User: The target is a lipocalin-like protein from Flavobacterium, possibly a single domain of it. Its site spans several strands, the neighboring loops and a short helical stretch. The binder is an 80-residue minibinder.

Target sequence: MKKITLNLIIILLLQSCNENKTIKYLKLNDNQTLKKGEWLSSTDSLAGISIRENKIAFFKKMVFNSEDICGFSIIDSIHKNDNSEKKIGMFLLVVKNKDTTKYKILKRSEKLLVIENKGTTETYKFWR

Starting binder: QTLEEKVLDFLLSEEFIEQIEGFDGFAEMRIRGKAFKEAQKIIKENPNLSDEELMKKIQEFFPKLLKKLKTNPNFEEVMQ

Predicted starting complex, target first:
Amino acid sequence: MKKITLNLIIILLLQSCNENKTIKYLKLNDNQTLKKGEWLSSTDSLAGISIRENKIAFFKKMVFNSEDICGFSIIDSIHKNDNSEKKIGMFLLVVKNKDTTKYKILKRSEKLLVIENKGTTETYKFWR
Amino acid sequence: QTLEEKVLDFLLSEEFIEQIEGFDGFAEMRIRGKAFKEAQKIIKENPNLSDEELMKKIQEFFPKLLKKLKTNPNFEEVMQ
């Protein structure tokens, strides 16, 4: 599959060069997705996310509109130097009308998703 | 367990989900949201009814919503 190579090339153009020869880049994780269904906020049982294939909708008060349905991807953050390549983080990218929101994934399992954006952490539990 | 929580549990039951099979993936959740909003309206508009009476009234409403969804081709109109 050639999609990984193209995405890697695009992401590498965003890297900065530094004296320690450490390259920082983002890599699309084709083998990772979120379980289809609804995930509920641990602090608000009427808020959550709805997952269908490669699309996500955040809802509040049990409601979202068609405009709230966005594409998403799971992205690994990679640090590479002369002798090593290390995954240091994982992100949920949510794309709406060319705008991208980046959530740091703090924890992810079959039943639990913890994400962070701008200092705010949200915990979701898989529901159905 | 609150009445709203009981309503939410029903909207996630296999009994309810089976009735909305055939709608596309996100439409399923949007229908659940609409049903929940209408249940909240029934609760608000009938402050003197018991939880049991309210639940019965809410459950009598859901078939009417489902009939609208199956007979009206304009999904967005039903969701309003």

How do they meet?

Reply: All structures and binding outcomes here are computed, not measured. The binder mainly uses its third helix. Its Phe26 and Met29 lie against a patch that includes target Phe59, Met62, Phe64 and Ile69, bordered by the charged Glu38 and Arg52. Each trial alters the reference, meaning the best binder so far.

User: What happens in the first trial, with R30L and E60S?

Reply: Binder Arg30 rests against target Phe64 and Asn65 and hydrogen-bonds to the Phe64 backbone, while binder Glu60 has no lasting target contact. The variant ranks higher and becomes the reference. Leu30 gives up the hydrogen bond but reaches target Ile69, and the pose shifts, pairing binder Asp24 with target Arg52. Leucine plausibly suits this nonpolar surface, though Ser60, still off the interface, may contribute.

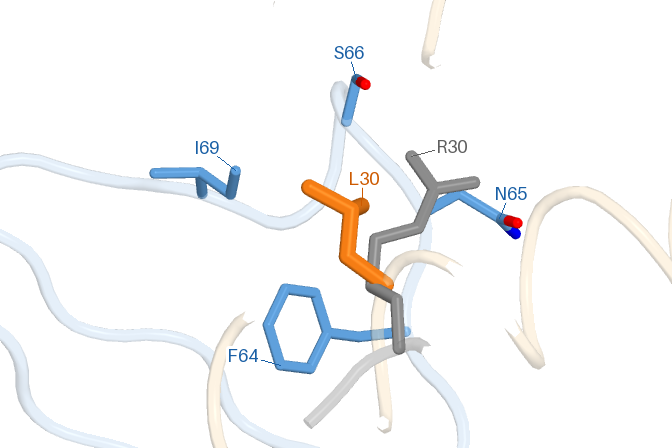
R30L beside target Phe64, Asn65 and Ile69, with the old side chain gray, the new one orange and target residues blue. Throughout, dashed lines are the polar contacts of just the one model drawn; the text counts only contacts that most of the models share.

User: What about A27D with M29L?

Reply: Binder Ala27 grazes target Arg52, and Met29 sits against target Glu38, Phe59, Met62 and Phe64. Predicted affinity is higher, and both substitutions carry forward. Asp27 forms a salt bridge with Arg52, while Leu29 keeps methionine's partners. The added charge pair is a likely reason, but neither substitution is tested alone.

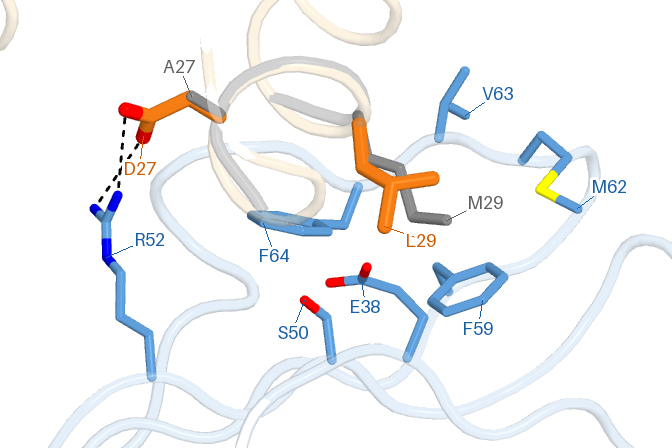
A27D and M29L with target Arg52, Phe59, Met62 and Phe64.

User: And F26W, L29G and L30M?

Reply: Binder Phe26 lies among target Ser50, Arg52, Lys55, Phe64 and Ile69, its backbone hydrogen-bonded to Glu38. Both leucines also touch Phe64. This variant is predicted to bind far worse. Trp26 and Met30 reach additional residues, but Gly29 trades its side-chain packing for a backbone hydrogen bond with target Phe64. Emptying that hydrophobic spot may outweigh the gains.

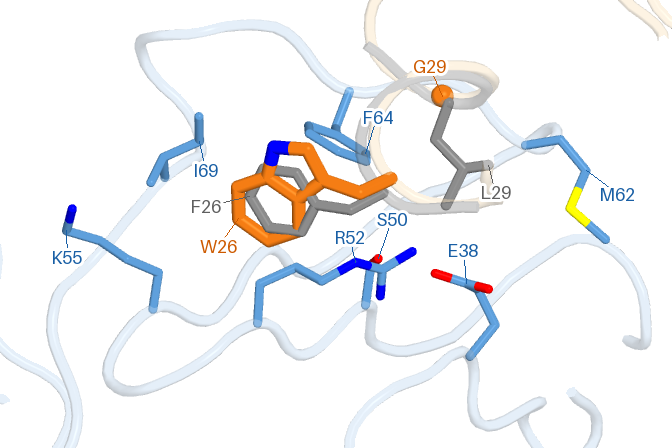
F26W and L29G with target Glu38, Arg52, Met62 and Phe64.

User: How do L30N and K37M fare?

Reply: In the reference, Leu30 touches target Phe64 and Asn65, and Lys37 forms a salt bridge with target Glu67. The predicted effect is strongly negative, with no reliable placement of the binder. A polar amide beside Phe64 and a lost charge pair could both hurt.

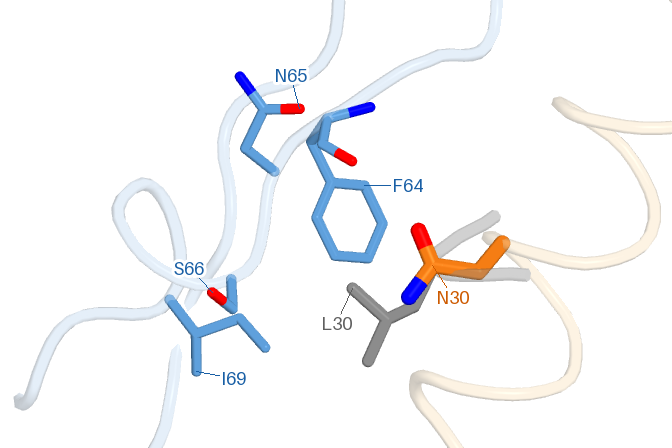
L30N near target Phe64, Asn65 and Ile69.

User: What do E28Q and L29G do?

Reply: Binder Glu28, initially paired with target Arg52, now pairs with target Arg128, and Leu29 covers the hydrophobic patch. The variant ranks far lower, and its pose is uncertain. Glutamine lacks the charge, while glycine removes packing and may loosen the helix.

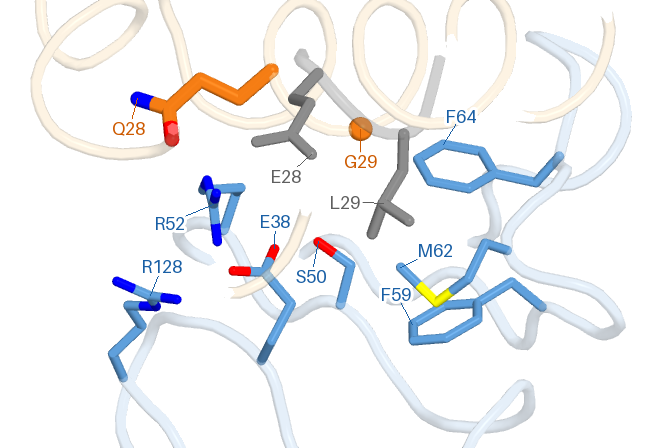
E28Q and L29G with target Phe59, Met62, Phe64 and Arg128.

User: Suppose the substitutions are F26H, L29F and L30Q.

Reply: All three original residues touch target Phe64. Predicted affinity is much lower, and no dependable pose emerges. Histidine and glutamine probably make this binder face too polar, and phenylalanine may crowd position 29.

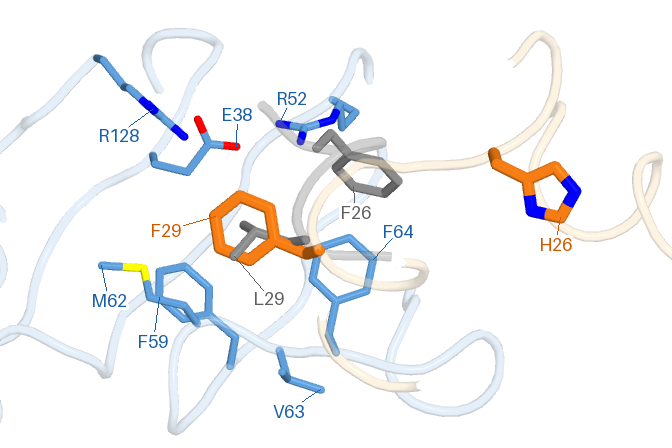
F26H and L29F with target Glu38, Arg52, Phe59 and Phe64.

User: What about F26W, E28Y and R32F?

Reply: Binder Phe26 lies against the target strands, Glu28 pairs with target Arg128, and Arg32 touches target Met62 and Val63, hydrogen-bonding to the Met62 backbone. The combination ranks far lower, without a trustworthy pose. The new rings at 28 and 32 cannot reproduce those polar links, which may explain it.

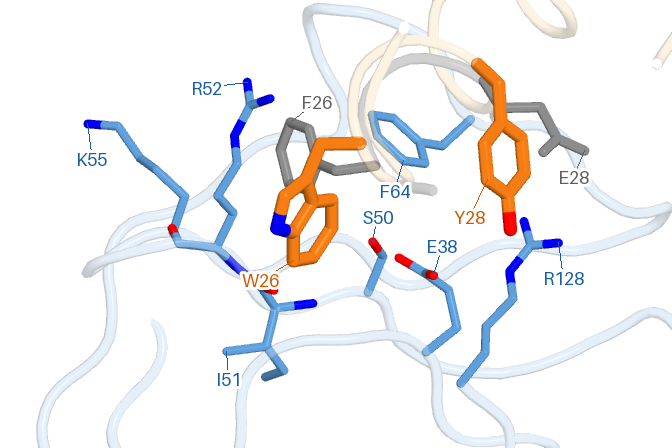
F26W and E28Y, overlaid on the reference pose, near target Arg52, Phe64 and Arg128.

User: And D24E with E28Y?

Reply: Asp24, in a binder loop, leans on target Arg52 and pairs with its charge, while Glu28 bridges to target Arg128. The variant is predicted to bind much worse, and its contacts are unresolved. Glu24 keeps the charge, so I suspect its extra length, the loss of the acid at 28, or both.

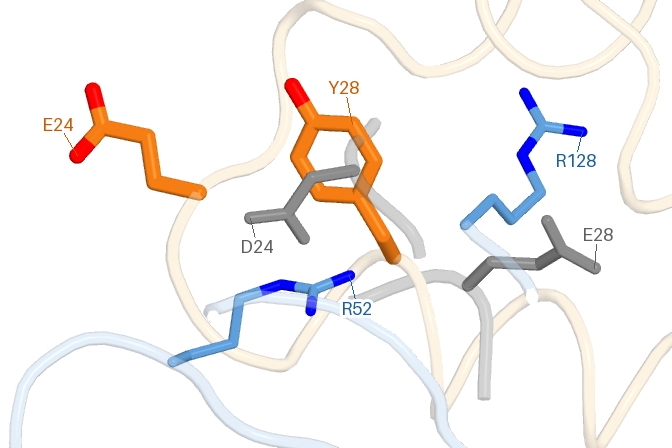
D24E and E28Y with target Arg52 and Arg128.

User: What follows from L8E, L29Y and K37L?

Reply: Binder Leu8 touches target Lys61, Leu29 occupies the hydrophobic patch, and Lys37 pairs with target Glu67. The predicted effect is large and negative. Glu8 gains a salt bridge to Lys61, and Tyr29 a hydrogen bond to target Arg128. However, the Glu67 bridge disappears, along with binder Phe26's bond to target Glu38 and binder Asp24's packing against target Arg52. The new polar contacts apparently fail to repay those losses.

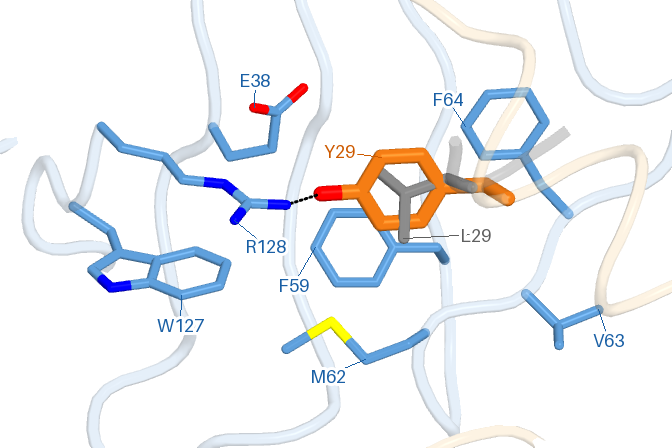
L29Y among target Glu38, Phe59, Phe64 and Arg128.

User: How about F26V and R32K?

Reply: Binder Phe26 spans from target Ser50 to Phe64 and Ile69, and Arg32 bonds to the backbone of target Met62. Predicted affinity is far lower, with no convincing pose. Valine probably underfills the ring's space, and lysine may not match arginine's hydrogen-bond geometry despite sharing its charge.

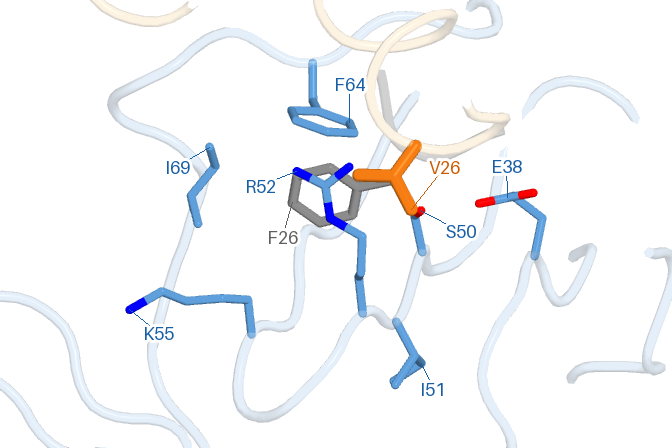
F26V, overlaid on the reference pose, with target Ser50, Arg52, Phe64 and Ile69.

User: What do E28G and L30Q give?

Reply: Binder Glu28 pairs with target Arg128, and Leu30 meets target Phe64 and Asn65. The variant ranks much lower and cannot be placed with confidence. Likely costs are the missing charge, a more flexible helix and poorer nonpolar packing.

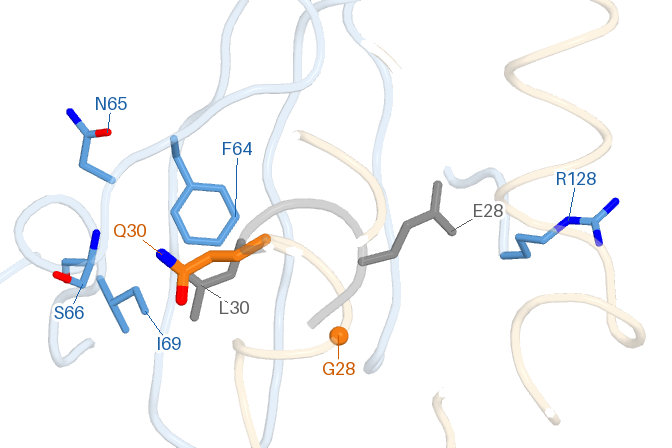
E28G and L30Q with target Phe64, Asn65 and Arg128.

User: And L29I, L65F and M79I?

Reply: Binder Leu29 contacts target Glu38, Phe59, Met62 and Phe64. Binder Leu65 has no persistent target contact, and Met79 only brushes target Ser66. The predicted effect is positive, making this the reference. Ile29 keeps leucine's partners and adds target Val63, while the other two gain nothing at the interface. Isoleucine's branching may fit the patch better, although effects of Phe65 or Ile79 on the binder's fold remain possible.

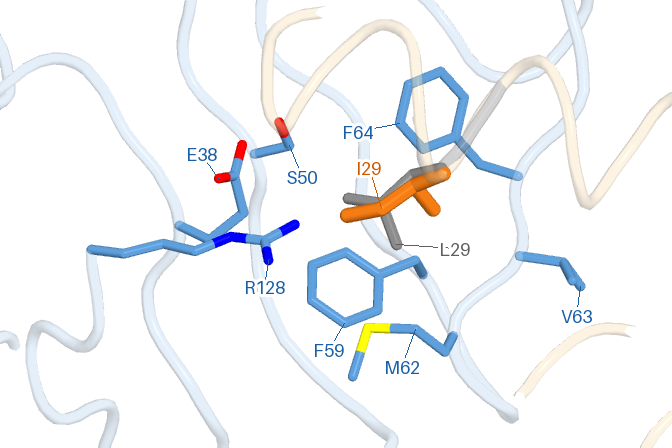
L29I among target Phe59, Met62, Val63 and Phe64.

User: What happens with I29S, G33V and I79N?

Reply: Binder Ile29 fills the hydrophobic patch, Gly33 skims target Val63, Phe64 and Asn65, and Ile79 grazes target Ser66. The variant is predicted to bind far worse, and its pose is unreliable. Serine is probably too small and polar, and valine may obstruct the target loop where glycine leaves room.

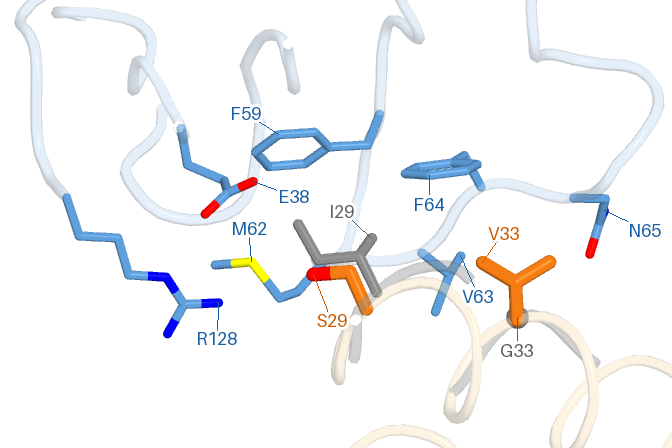
I29S and G33V, overlaid on the reference pose, with target Phe59, Val63, Phe64 and Asn65.

User: What about F26K and L30Q?

Reply: Binder Phe26 and Leu30 both touch target Phe64 and Ile69 in this reference. Predicted affinity is much lower. Lys26 only brushes target Glu38 and Arg52, Gln30 retains just Phe64, and binder Asp24 stops packing against Arg52. Lost hydrophobic coverage is the likely cause, perhaps worsened by a positive charge near Arg52.

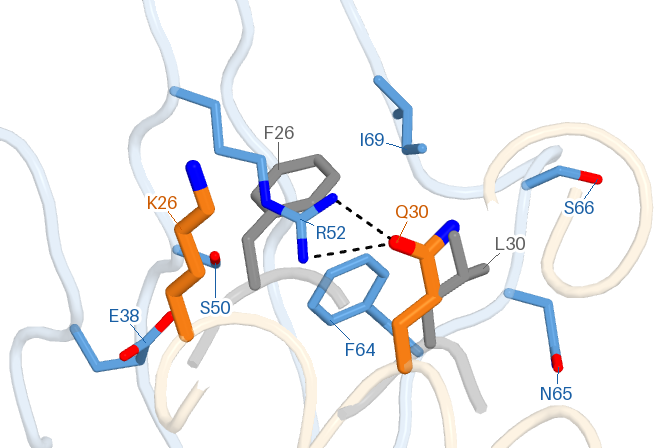
F26K and L30Q with target Glu38, Arg52, Phe64 and Ile69.

User: How do G25E, F26W and K34R compare?

Reply: Binder Gly25 lightly touches target Glu38 and Arg128, Phe26 bonds through its backbone to Glu38, and Lys34 grazes target Asn65. The set ranks far lower. Glu25 gains a salt bridge to Arg128 and Arg34 stays peripheral. Trp26 packs broadly, but the Glu38 bond is gone, as is binder Asp24's packing against target Arg52. Tryptophan may be too bulky, though it never appears alone.

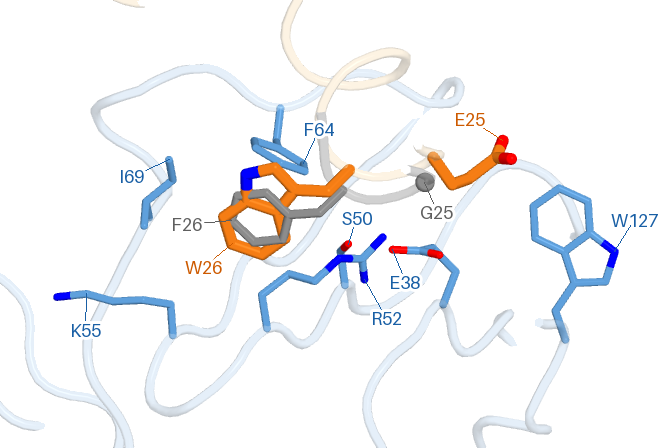
G25E and F26W with target Glu38, Ser50, Arg52 and Phe64.

User: And E28R with R32Y?

Reply: Binder Glu28 pairs with target Arg128, while Arg32 holds the target loop at Met62 and Val63. The predicted effect is strongly negative, leaving no clear pose. Arg28 would plausibly repel Arg128, and tyrosine may miss the backbone hydrogen bond.

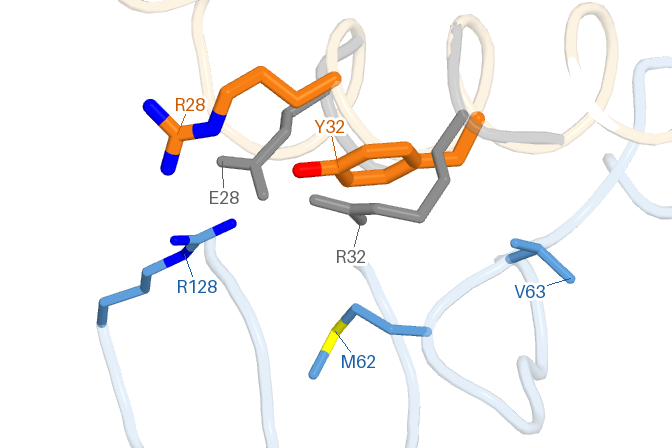
E28R and R32Y, overlaid on the reference pose, with target Met62, Val63 and Arg128.

User: What comes of L30Y and K37Q?

Reply: Binder Leu30 touches target Phe64, Asn65 and Ile69, and Lys37 pairs with target Glu67. The variant is predicted to bind much worse. Tyr30 adds target Ser66, and Gln37 rests on Asn65 without the salt bridge. Binder Asp24 and Phe26 lose packing against target Arg52 and Lys55, respectively. The larger ring may unsettle its neighbors, compounding the lost charge.

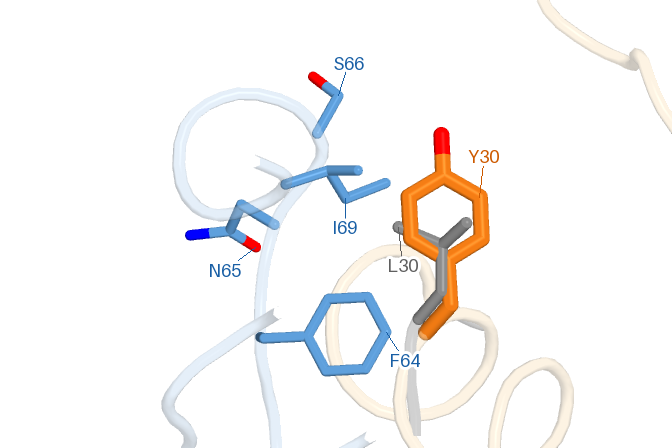
L30Y beside target Phe64, Asn65, Ser66 and Ile69.

User: What about L12Y, F26I and K37Y?

Reply: Binder Leu12 touches target Met62, Phe26 lies between the target strands and Phe64, and Lys37 bridges to target Glu67. Predicted affinity is far lower, and the new contacts cannot be read reliably. Losing the flat ring at 26 and the charge at 37 could each matter, as could added bulk at 12.

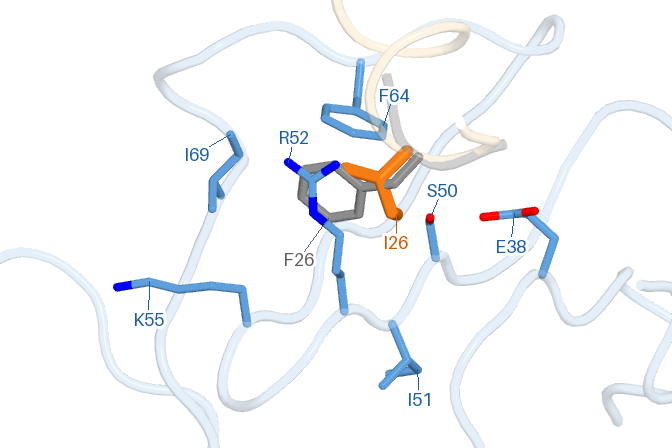
F26I, overlaid on the reference pose, with target Ser50, Arg52, Phe64 and Ile69.

User: Which design is best overall?

Reply: The one from trial 12, which ranks far higher than the start and has a confidently predicted interface. Relative to the start, it carries A27D, M29I, R30L, E60S, L65F and M79I.

Final binder: QTLEEKVLDFLLSEEFIEQIEGFDGFDEILIRGKAFKEAQKIIKENPNLSDEELMKKIQSFFPKFLKKLKTNPNFEEVIQ

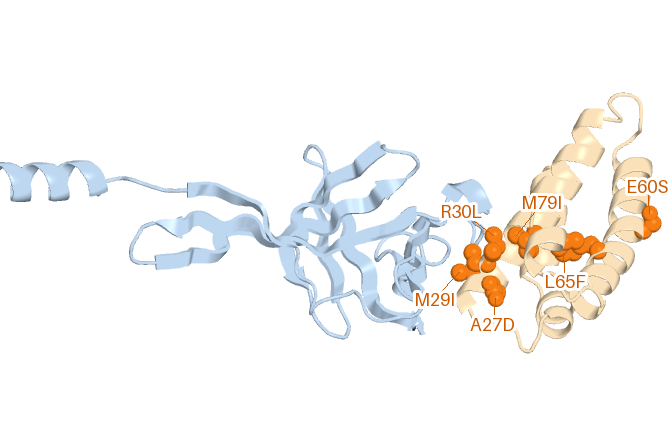
The final complex, with the target pale blue, the binder pale orange and side chains that differ from the start as orange spheres.

User: What does this target want from a binder?

Reply: The predictions favor a closely fitted hydrophobic center around target Phe64: phenylalanine at binder position 26, isoleucine or leucine at 29, and leucine at 30. Binder Leu8 and Leu12 add packing against target Lys61 and Met62.

Around that center, they favor complementary polar groups. Binder Asp24 and Asp27 pair with target Arg52, Glu28 with target Arg128, and Lys37 with target Glu67, while Arg32 bonds to the backbone of target Met62.

Because the substitutions come in groups, preferences at single positions are inferences. Still, the predictions disfavor shrinking the central side chains, making them polar, installing larger rings there, or giving up the surrounding salt bridges, even when new contacts appear in exchange.